# Fitting a helical minibinder to RsfS

How can a small helical protein cover a surface that is both greasy and charged? This site on the ribosomal silencing factor RsfS, from Lachnospiraceae, spans strands, loops and a helical stretch, with aromatic and aliphatic side chains lying among acids and bases. A binder must bury the nonpolar groups without stranding the charges.

Target sequence: MANTLDIAKFIKKTLEEKKGENIDIIDISNVSIIADYFVVASASNLTQLEAMKKDLEEKLYREYQMDPKDVEGRRSSTWVLLDYGDIVIHLFTREARDFYNLERIWKDGKMIEA

Starting binder, 92 residues: MSKKEKMLESILKKAKNLVEMAPKLVKEVIELLKEYEEYSKELKEAKEEGDEEKEEAVEWDRAFAGTMIKLKIRRYLKKVKQLIVDIRAYLQ

Here is the predicted structure of the unmutated complex.
Amino acid sequence: MANTLDIAKFIKKTLEEKKGENIDIIDISNVSIIADYFVVASASNLTQLEAMKKDLEEKLYREYQMDPKDVEGRRSSTWVLLDYGDIVIHLFTREARDFYNLERIWKDGKMIEA
Amino acid sequence: MSKKEKMLESILKKAKNLVEMAPKLVKEVIELLKEYEEYSKELKEAKEEGDEEKEEAVEWDRAFAGTMIKLKIRRYLKKVKQLIVDIRAYLQ
């Protein structure tokens, strides 16, 4: 049985295979009740971001029978949030990641070097 | 320790943890609600001024605050629901 960190690492590998950039796993389990992990990744453009999102949804369903509990994002689709309960995934276009106040995502979390 | 005693000990630990988390959760949700309201005002002002860069940044901050409220509440409720399941099993 896969634990939550193993699933987060699977997500990171999936995003790497889709050429996602700056993929971070952040352990927030000790400082927040939101989730155990945030996974944050950048895409070079909207087309790649959508491909990454679709591939994640397909592989998480295939490998772990997981569906997202909620999917959120801005109208422009430059930021997408996939809520899988204990893991929350943030996908940004590169431009959006540079523009937005992302320190809120990292606040009090611990980076996982997997 | 018997199986029933171990179940009770686990239930009591989970209940204590939920009690300890509640004040922090409430404070965080209240702060986020205040931030959300302040961002709503800033968003209105940015639209009236035609400041598109500020409008976009404030929209993101507002959406993030709202999303964090929903996630915090959902996760706490999940823990409450699990405790209820455990208690029902103990009482059988």
């Amino acid at each position: 049985m896969a634990n939550t960190l193993d699933i987060a690492k699977f997500i990171k590998k999936t995003l790497e295979e889709k050429k996602g950039e700056n993929i971070d796993i952040i352990d927030i389990s000790n400082v927040s009740i939101i989730a155990d992990y945030f996974v944050v990744a950048s895409a070079s453009n909207l087309t790649q971001l959508e491909a990454m999102k679709k591939d994640l949804e397909e592989k998480l369903y295939r490998e772990y029978q997981m569906d997202p509990k909620d999917v959120e994002g801005r109208r422009s689709s430059t930021w997408v949030l996939l809520d899988y309960g204990d893991i929350v995934i943030h996908l940004f276009t590169r431009e959006a990641r540079d523009f937005y106040n992302l320190e809120r995502i990292w606040k009090d979390g611990k980076m996982i070097e997997a | 320790m018997s199986k029933k005693e171990k179940m009770l000990e686990s239930i009591l630990k989970k209940a204590k943890n939920l009690v300890e988390m509640a004040p922090k959760l409430v404070k965080e949700v209240i702060e986020l609600l205040k931030e959300y309201e302040e961002y709503s005002k800033e968003l209105k002002e940015a639209k009236e001024e035609g400041d598109e860069e500020k409008e976009e940044a404030v929209e993101w901050d507002r959406a993030f605050a709202g999303t964090m409220i929903k996630l915090k509440i959902r996760r706490y409720l999940k823990k409450v629901k699990q405790l209820i399941v455990d208690i029902r099993a103990y009482l059988q």

Every structure and every shift in binding here comes from computation, not measurement. Each trial alters the template, meaning the best binder so far.

## Trial 1: tryptophan 60 to methionine, lysine 70 to arginine

Q: How do these changes in the binder's second helix fare?

A: The variant ranks worse. It trades a broad ring for a flexible chain and keeps a positive charge. Neither it nor the starting binder docks reliably, so contacts cannot say why.

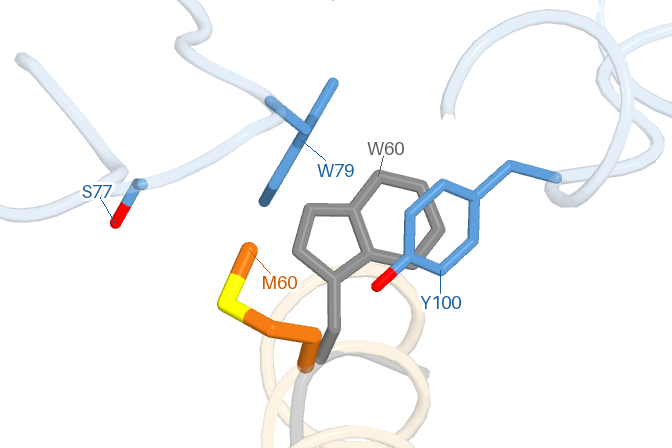
Tryptophan 60 to methionine near target Ser77, Trp79 and Tyr100, with the old binder laid onto the new pose (old side chain gray, new orange, target blue). These views use one predicted model apiece and draw its polar contacts as dashes; only those that persist from model to model count as bonds in the text.

## Trial 2: arginine 75 to phenylalanine

Q: What follows when a ring replaces this second-helix charge?

A: A predicted loss. Phenylalanine cannot form arginine's salt bridges or hydrogen bonds, but with both poses uncertain, no lost partner can be named.

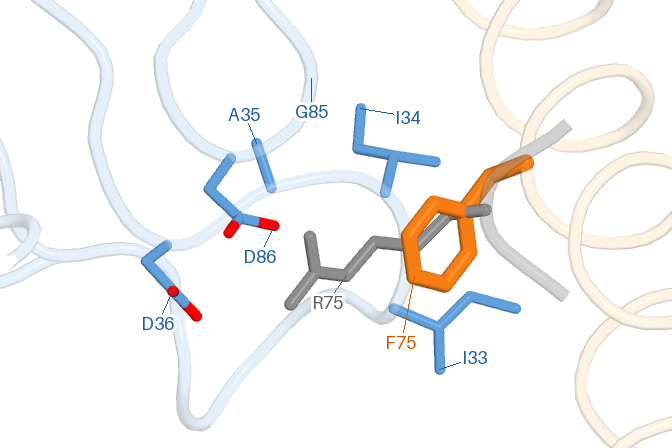
Arginine 75 to phenylalanine near target Ile34, Asp36 and Asp86.

## Trial 3: glutamate 56 to glutamine, arginine 74 to leucine, lysine 78 to isoleucine

Q: Does neutralizing these second-helix positions help?

A: The design ranks worse. Its placement stays unresolved, and no single change can be blamed.

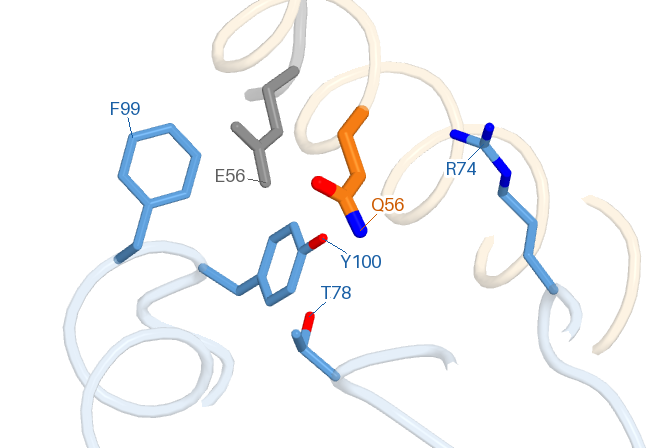
Glutamate 56 to glutamine near target Phe99 and Tyr100.

## Trial 4: leucine 25 to phenylalanine, lysine 70 to arginine, arginine 75 to glutamate

Q: What comes of a first-helix ring combined with altered second-helix charges?

A: Binding is predicted to weaken. Reversing the charge at 75 is chemically the sharpest change, but there is no dependable pose to explain the result.

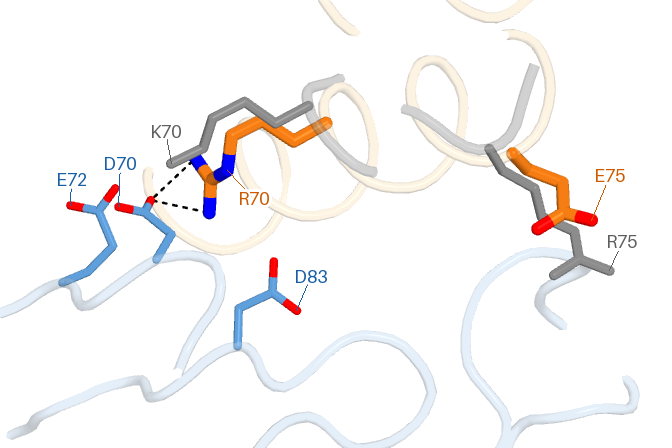
Arginine 75 to glutamate and lysine 70 to arginine near target Asp70, Glu72 and Asp83, with the old binder laid onto the new pose.

## Trial 5: lysine 24 to arginine, lysine 78 to arginine

Q: Does swapping one base for another in each helix matter?

A: The pair ranks better and becomes the template. A credible pose appears: binder Arg24 touches target Val31 and hydrogen-bonds to its backbone, while binder Arg78 lies against target Lys69 and forms a salt bridge with Asp83. Arginine's reach and extra hydrogen-bond donors may help at either position.

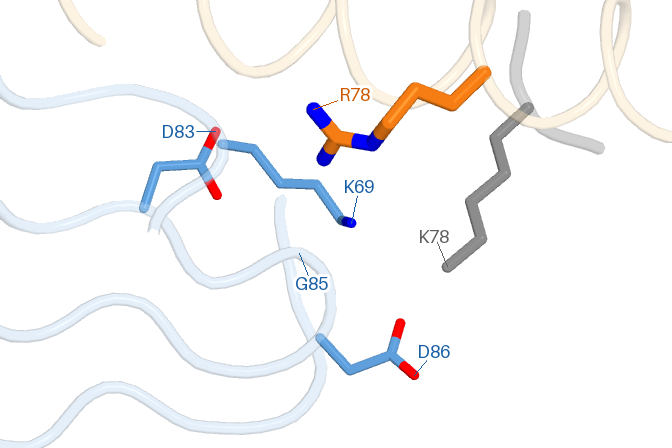
Lysine 78 to arginine near target Lys69 and Asp83.

## Trial 6: glutamate 35 to glutamine

Q: What happens when this first-helix acid becomes an amide?

A: It probably ranks worse, and the template stays. Binder Glu35 pairs with target Arg104, whereas the glutamine variant has no clear pose. Losing that attraction is a plausible cause.

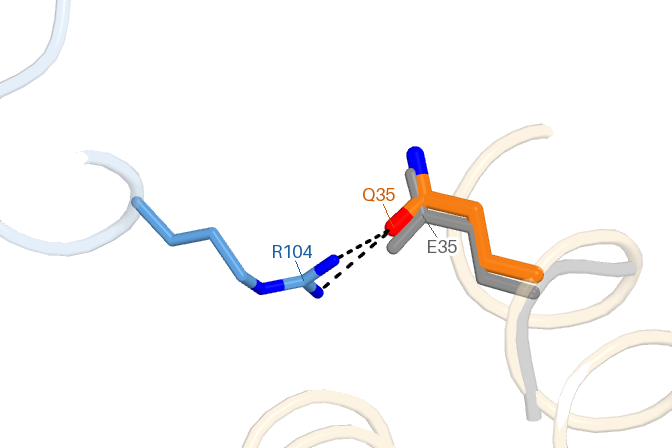
Glutamate 35 to glutamine near target Arg104.

## Trial 7: glutamate 56 to alanine, alanine 57 to lysine, alanine 63 to histidine

Q: How does this reshaping of the second helix fare?

A: It brings a predicted gain, and all three changes carry forward. Binder positions 56 and 57 still touch target Phe99, though 56 loses its contact and hydrogen bond with Tyr100. Binder His63 rests on target Trp79, which alanine only grazes. The added ring contact may outweigh the losses, including those with target Asn101 and Val88, but the credit is shared.

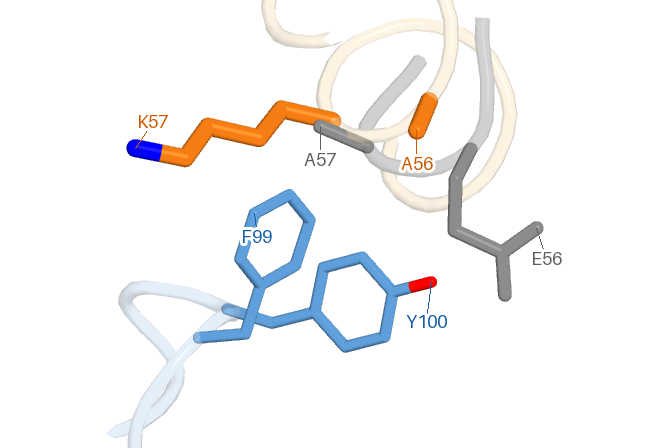
Glutamate 56 to alanine and alanine 57 to lysine near target Phe99 and Tyr100.

## Trial 8: lysine 57 to arginine, phenylalanine 64 to isoleucine

Q: What do a broader base and a branched hydrophobe do in the second helix?

A: They rank far worse. In the template, binder Lys57 meets target Phe99, and binder Phe64 sits against target Trp79 and Ile105. The variant docks unreliably. Isoleucine may fill the ring's space poorly, although arginine could also be responsible.

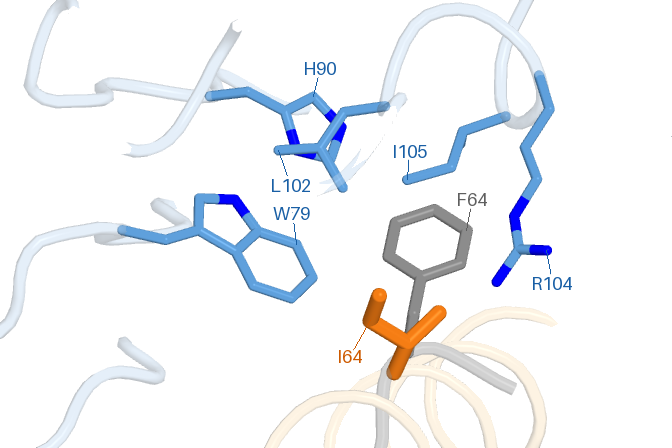
Phenylalanine 64 to isoleucine near target Trp79, His90 and Ile105.

## Trial 9: leucine 71 to isoleucine

Q: Are these isomers interchangeable in the second helix?

A: The prediction is a large loss. Binder Leu71 nestles among target Ile34, Leu81 and Asp83; with isoleucine, the pose becomes uncertain. Shape seems to matter, since isoleucine branches nearer the backbone and suits helices less well.

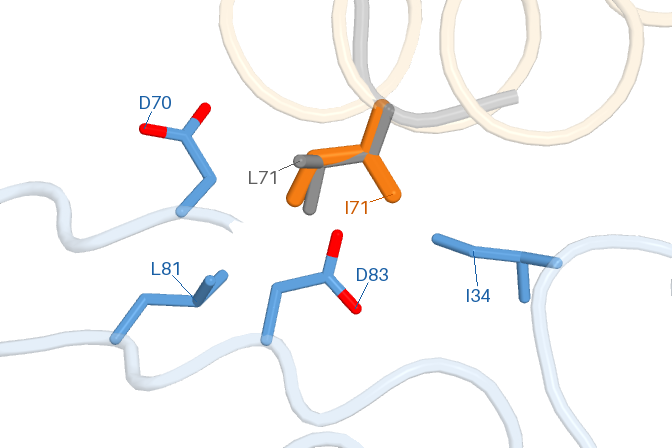
Leucine 71 to isoleucine near target Ile34, Leu81 and Asp83.

## Trial 10: tryptophan 60 to phenylalanine, threonine 67 to valine

Q: What does removing polar atoms from these second-helix residues do?

A: The design is predicted to bind more tightly and becomes the template. Binder Phe60 keeps tryptophan's contacts with target Trp79, Tyr100 and Leu102, exchanging Phe92 for Arg74. Binder Val67, like threonine, touches target Glu72 and Trp79, but has no hydroxyl to bury. Either could help, as could a new hydrogen bond from binder His63 to the backbone of target Gly73.

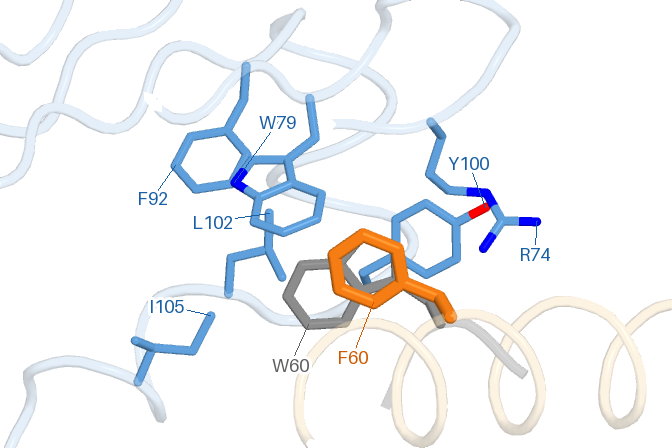
Tryptophan 60 to phenylalanine near target Trp79, Phe92, Tyr100 and Leu102.

## Trial 11: phenylalanine 60 to glutamate, phenylalanine 64 to methionine, leucine 71 to methionine

Q: How does the second helix respond to an acid and flexible chains?

A: The variant ranks far worse and has no settled pose. The original binder residues cover target Trp79, Leu102, Ile105 and Leu81. Burying a charge there is likely costly, and methionines may fit less snugly, but the effects cannot be separated.

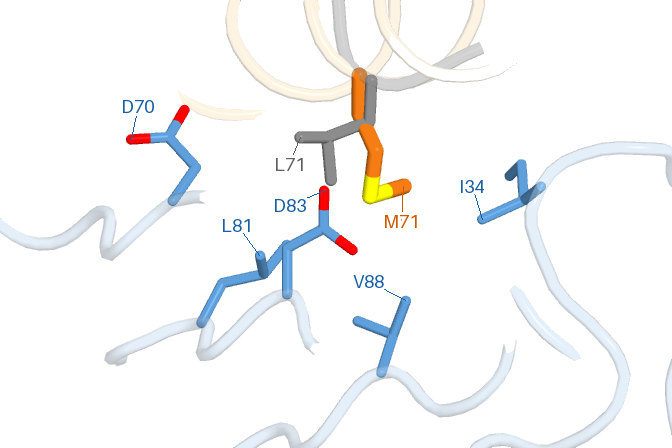
Leucine 71 to methionine near target Ile34, Leu81 and Val88.

## Trial 12: arginine 75 to proline

Q: What does proline do at this second-helix position?

A: Predicted binding falls sharply. Binder Arg75 forms salt bridges with target Asp36 and Asp86, hydrogen-bonds to the Ile33 backbone, and touches Ile34 and Ala35. The proline variant cannot be placed reliably. Proline may distort the helix, but the phenylalanine and glutamate trials suggest that arginine itself also matters.

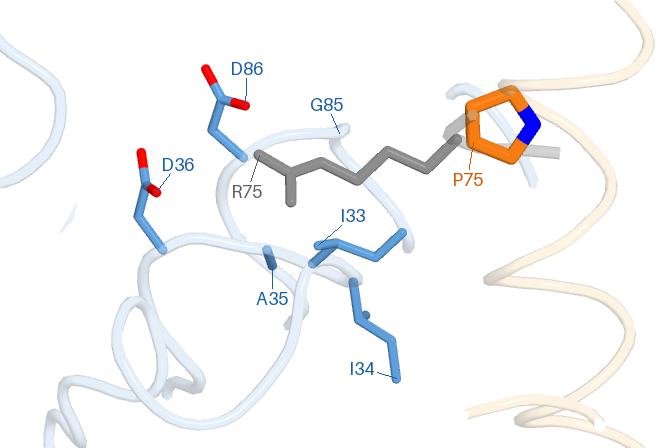
Arginine 75 to proline near target Ile33, Asp36 and Asp86.

## Trial 13: lysine 57 to alanine

Q: What if this second-helix position alone returns to its starting residue?

A: It ranks far worse. Binder Lys57 lies against target Phe99, while alanine only brushes Phe99 and Tyr100. Binder Ala56 also loses Phe99, and binder Glu28 loses target Ile33. Lysine's long hydrocarbon stem probably helps seat the helix on the ring.

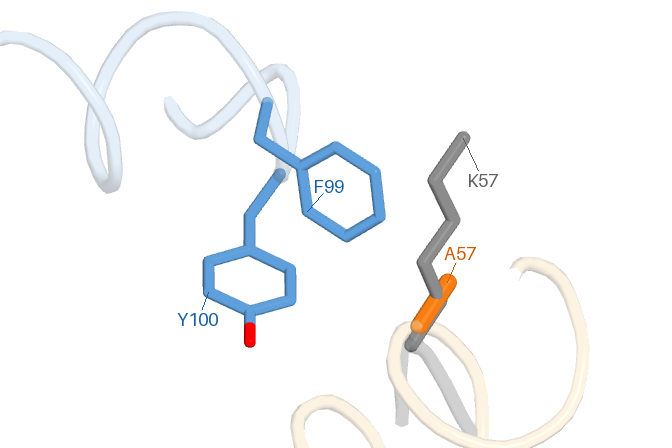
Lysine 57 to alanine near target Phe99 and Tyr100.

## Trial 14: alanine 56 to lysine

Q: What does a lysine do one position earlier?

A: The ranking is about the same, so alanine stays. Both residues touch target Phe99, and a few contacts elsewhere lapse. Extra length here apparently adds little.

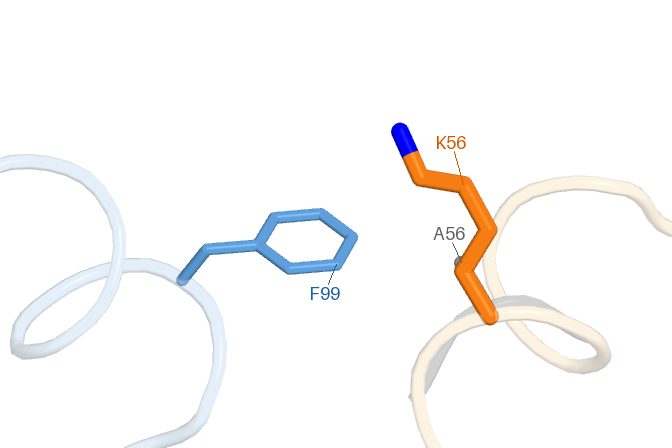
Alanine 56 to lysine near target Phe99.

## Trial 15: arginine 78 to threonine

Q: How does a short polar residue fare here in the second helix?

A: Predicted binding hardly moves, and arginine stays. Threonine gives up the salt bridge to target Asp83 and only skims Lys69; binder His63 and Val67 also lose target Trp79. However, binder Arg74 takes over target Asp83, and binder Lys70 pairs with target Asp70, which may compensate.

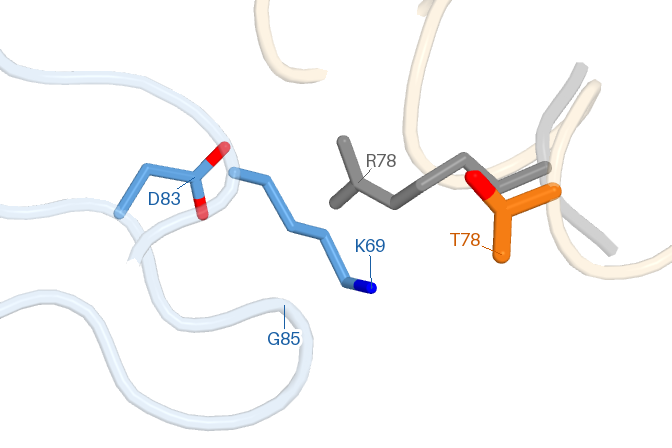
Arginine 78 to threonine near target Lys69 and Asp83.

## Trial 16: leucine 25 to phenylalanine, phenylalanine 60 to tryptophan, lysine 72 to tyrosine

Q: What do bulkier rings across both helices bring?

A: A predicted loss. Binder Phe25 keeps target Ile33, and binder Tyr72 keeps lysine's contacts with target Ser32, Ile33 and Ile34. Binder Trp60 adds target Phe92 and Ile105 but loses Arg74. Some polar links disappear elsewhere, though the contacts point to no clear cause.

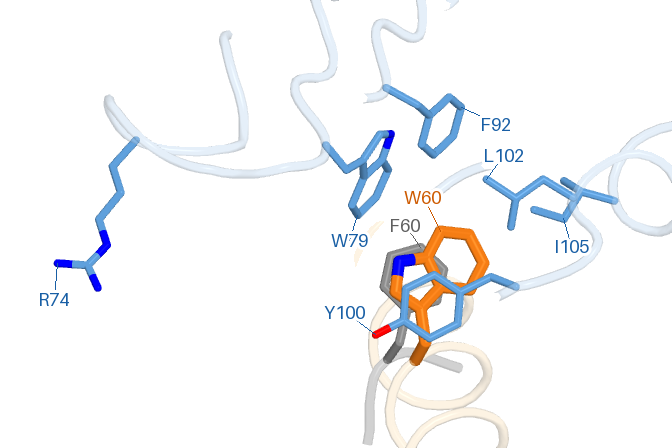
Phenylalanine 60 to tryptophan near target Trp79, Phe92, Tyr100 and Ile105.

## Trial 17: lysine 72 to alanine

Q: What happens when this second-helix side chain is trimmed?

A: The design ranks better and becomes the template. Lysine hydrogen-bonds to target Ser32 and presses on Ile33 and Ile34, whereas alanine scarcely reaches the isoleucines. Binder Arg75 gains packing against target Asp86, while some other contacts lapse. A small residue may let the loop settle more comfortably, but contacts alone do not explain the gain.

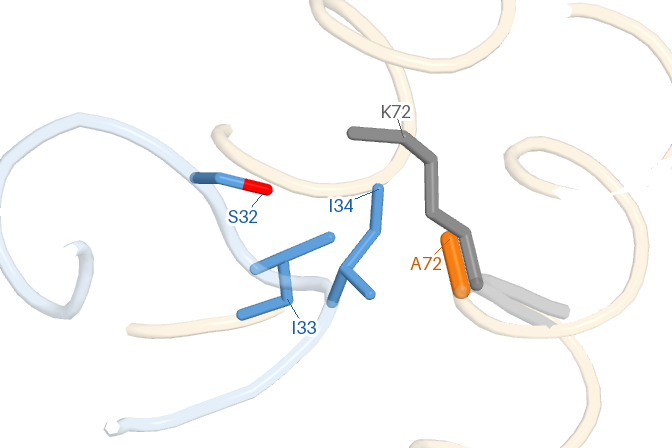
Lysine 72 to alanine near target Ser32, Ile33 and Ile34.

## Trial 18: glutamate 45 to lysine, glutamate 59 to aspartate

Q: What follows from reversing a first-helix charge and shortening a second-helix acid?

A: The ranking is essentially unchanged, and the template stays. Neither position touches the target consistently, before or after, which may explain the tolerance. Binder Lys70 gains a salt bridge with target Asp70, without evident benefit.

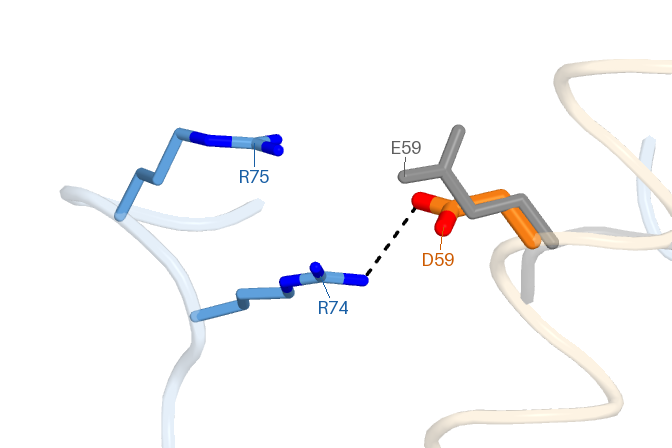
Glutamate 59 to aspartate near target Arg74 and Arg75.

## Trial 19: alanine 22 to proline, glutamate 45 to lysine, glutamate 59 to aspartate

Q: What if a first-helix proline joins the previous pair?

A: The binder is predicted to bind more weakly. None of these positions holds a lasting target contact. Since the pair alone is neutral, proline is the likely cause, perhaps by bending the helix that carries binder Met21, Arg24 and Leu25.

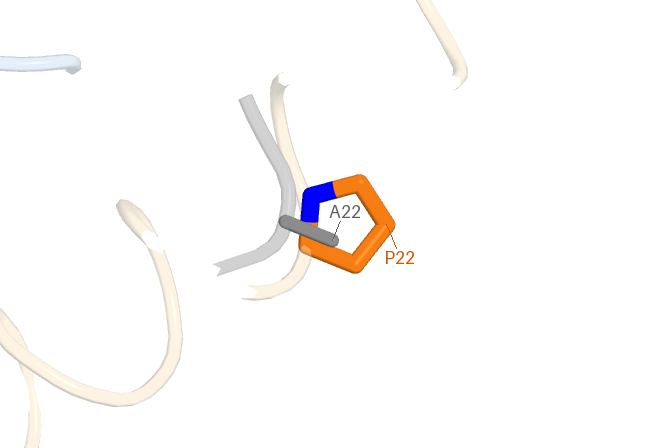
Alanine 22 to proline, with no target residue close enough to draw.

## The resulting design

The best design comes from trial 17. It ranks far better than the start and has a confidently predicted interface. It carries Arg24, Ala56, Lys57, Phe60, His63, Val67, Ala72 and Arg78.

Final sequence: MSKKEKMLESILKKAKNLVEMAPRLVKEVIELLKEYEEYSKELKEAKEEGDEEKEAKVEFDRHFAGVMIKLAIRRYLRKVKQLIVDIRAYLQ

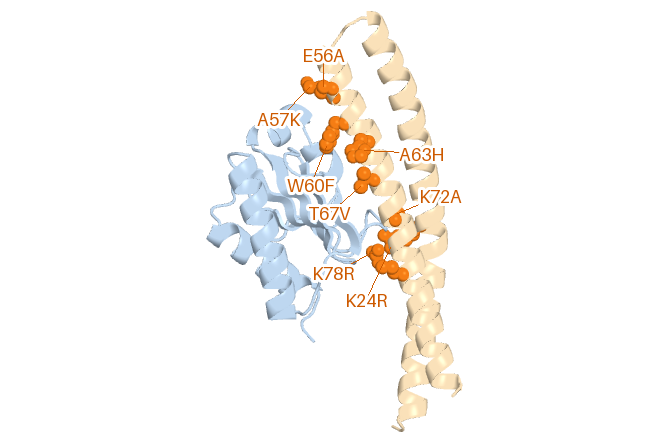
The whole final complex, with the target pale blue, the binder pale orange and side chains that differ from the start as orange spheres.

## What this target wants from a binder

The predictions favor a nonpolar stripe along the binder's second helix. Phe60 and Phe64 cover the patch around target Trp79, flanked by binder His63 and Val67, though these are tested only in combinations. Binder position 71 favors leucine against target Ile34 and Leu81, and 57 favors lysine's long stem against target Phe99.

Around that stripe, they favor complementary charge, most clearly binder Arg75 facing target Asp36 and Asp86. In the final model, binder Asp61 pairs with target Arg104, and binder Arg74 and Arg78 with target Asp70 and Asp83, although Arg78 appears replaceable. Binder Met21, Arg24, Leu25 and Glu28 hold the target loop around Ser32 and Ile33 through packing and hydrogen bonds, while binder position 72 does best with a small residue.

The predictions argue against helix prolines, isoleucine at 71, shortening 57, removing the charge at 75 and replacing the central rings. They also caution against adding bulk merely to make more contacts.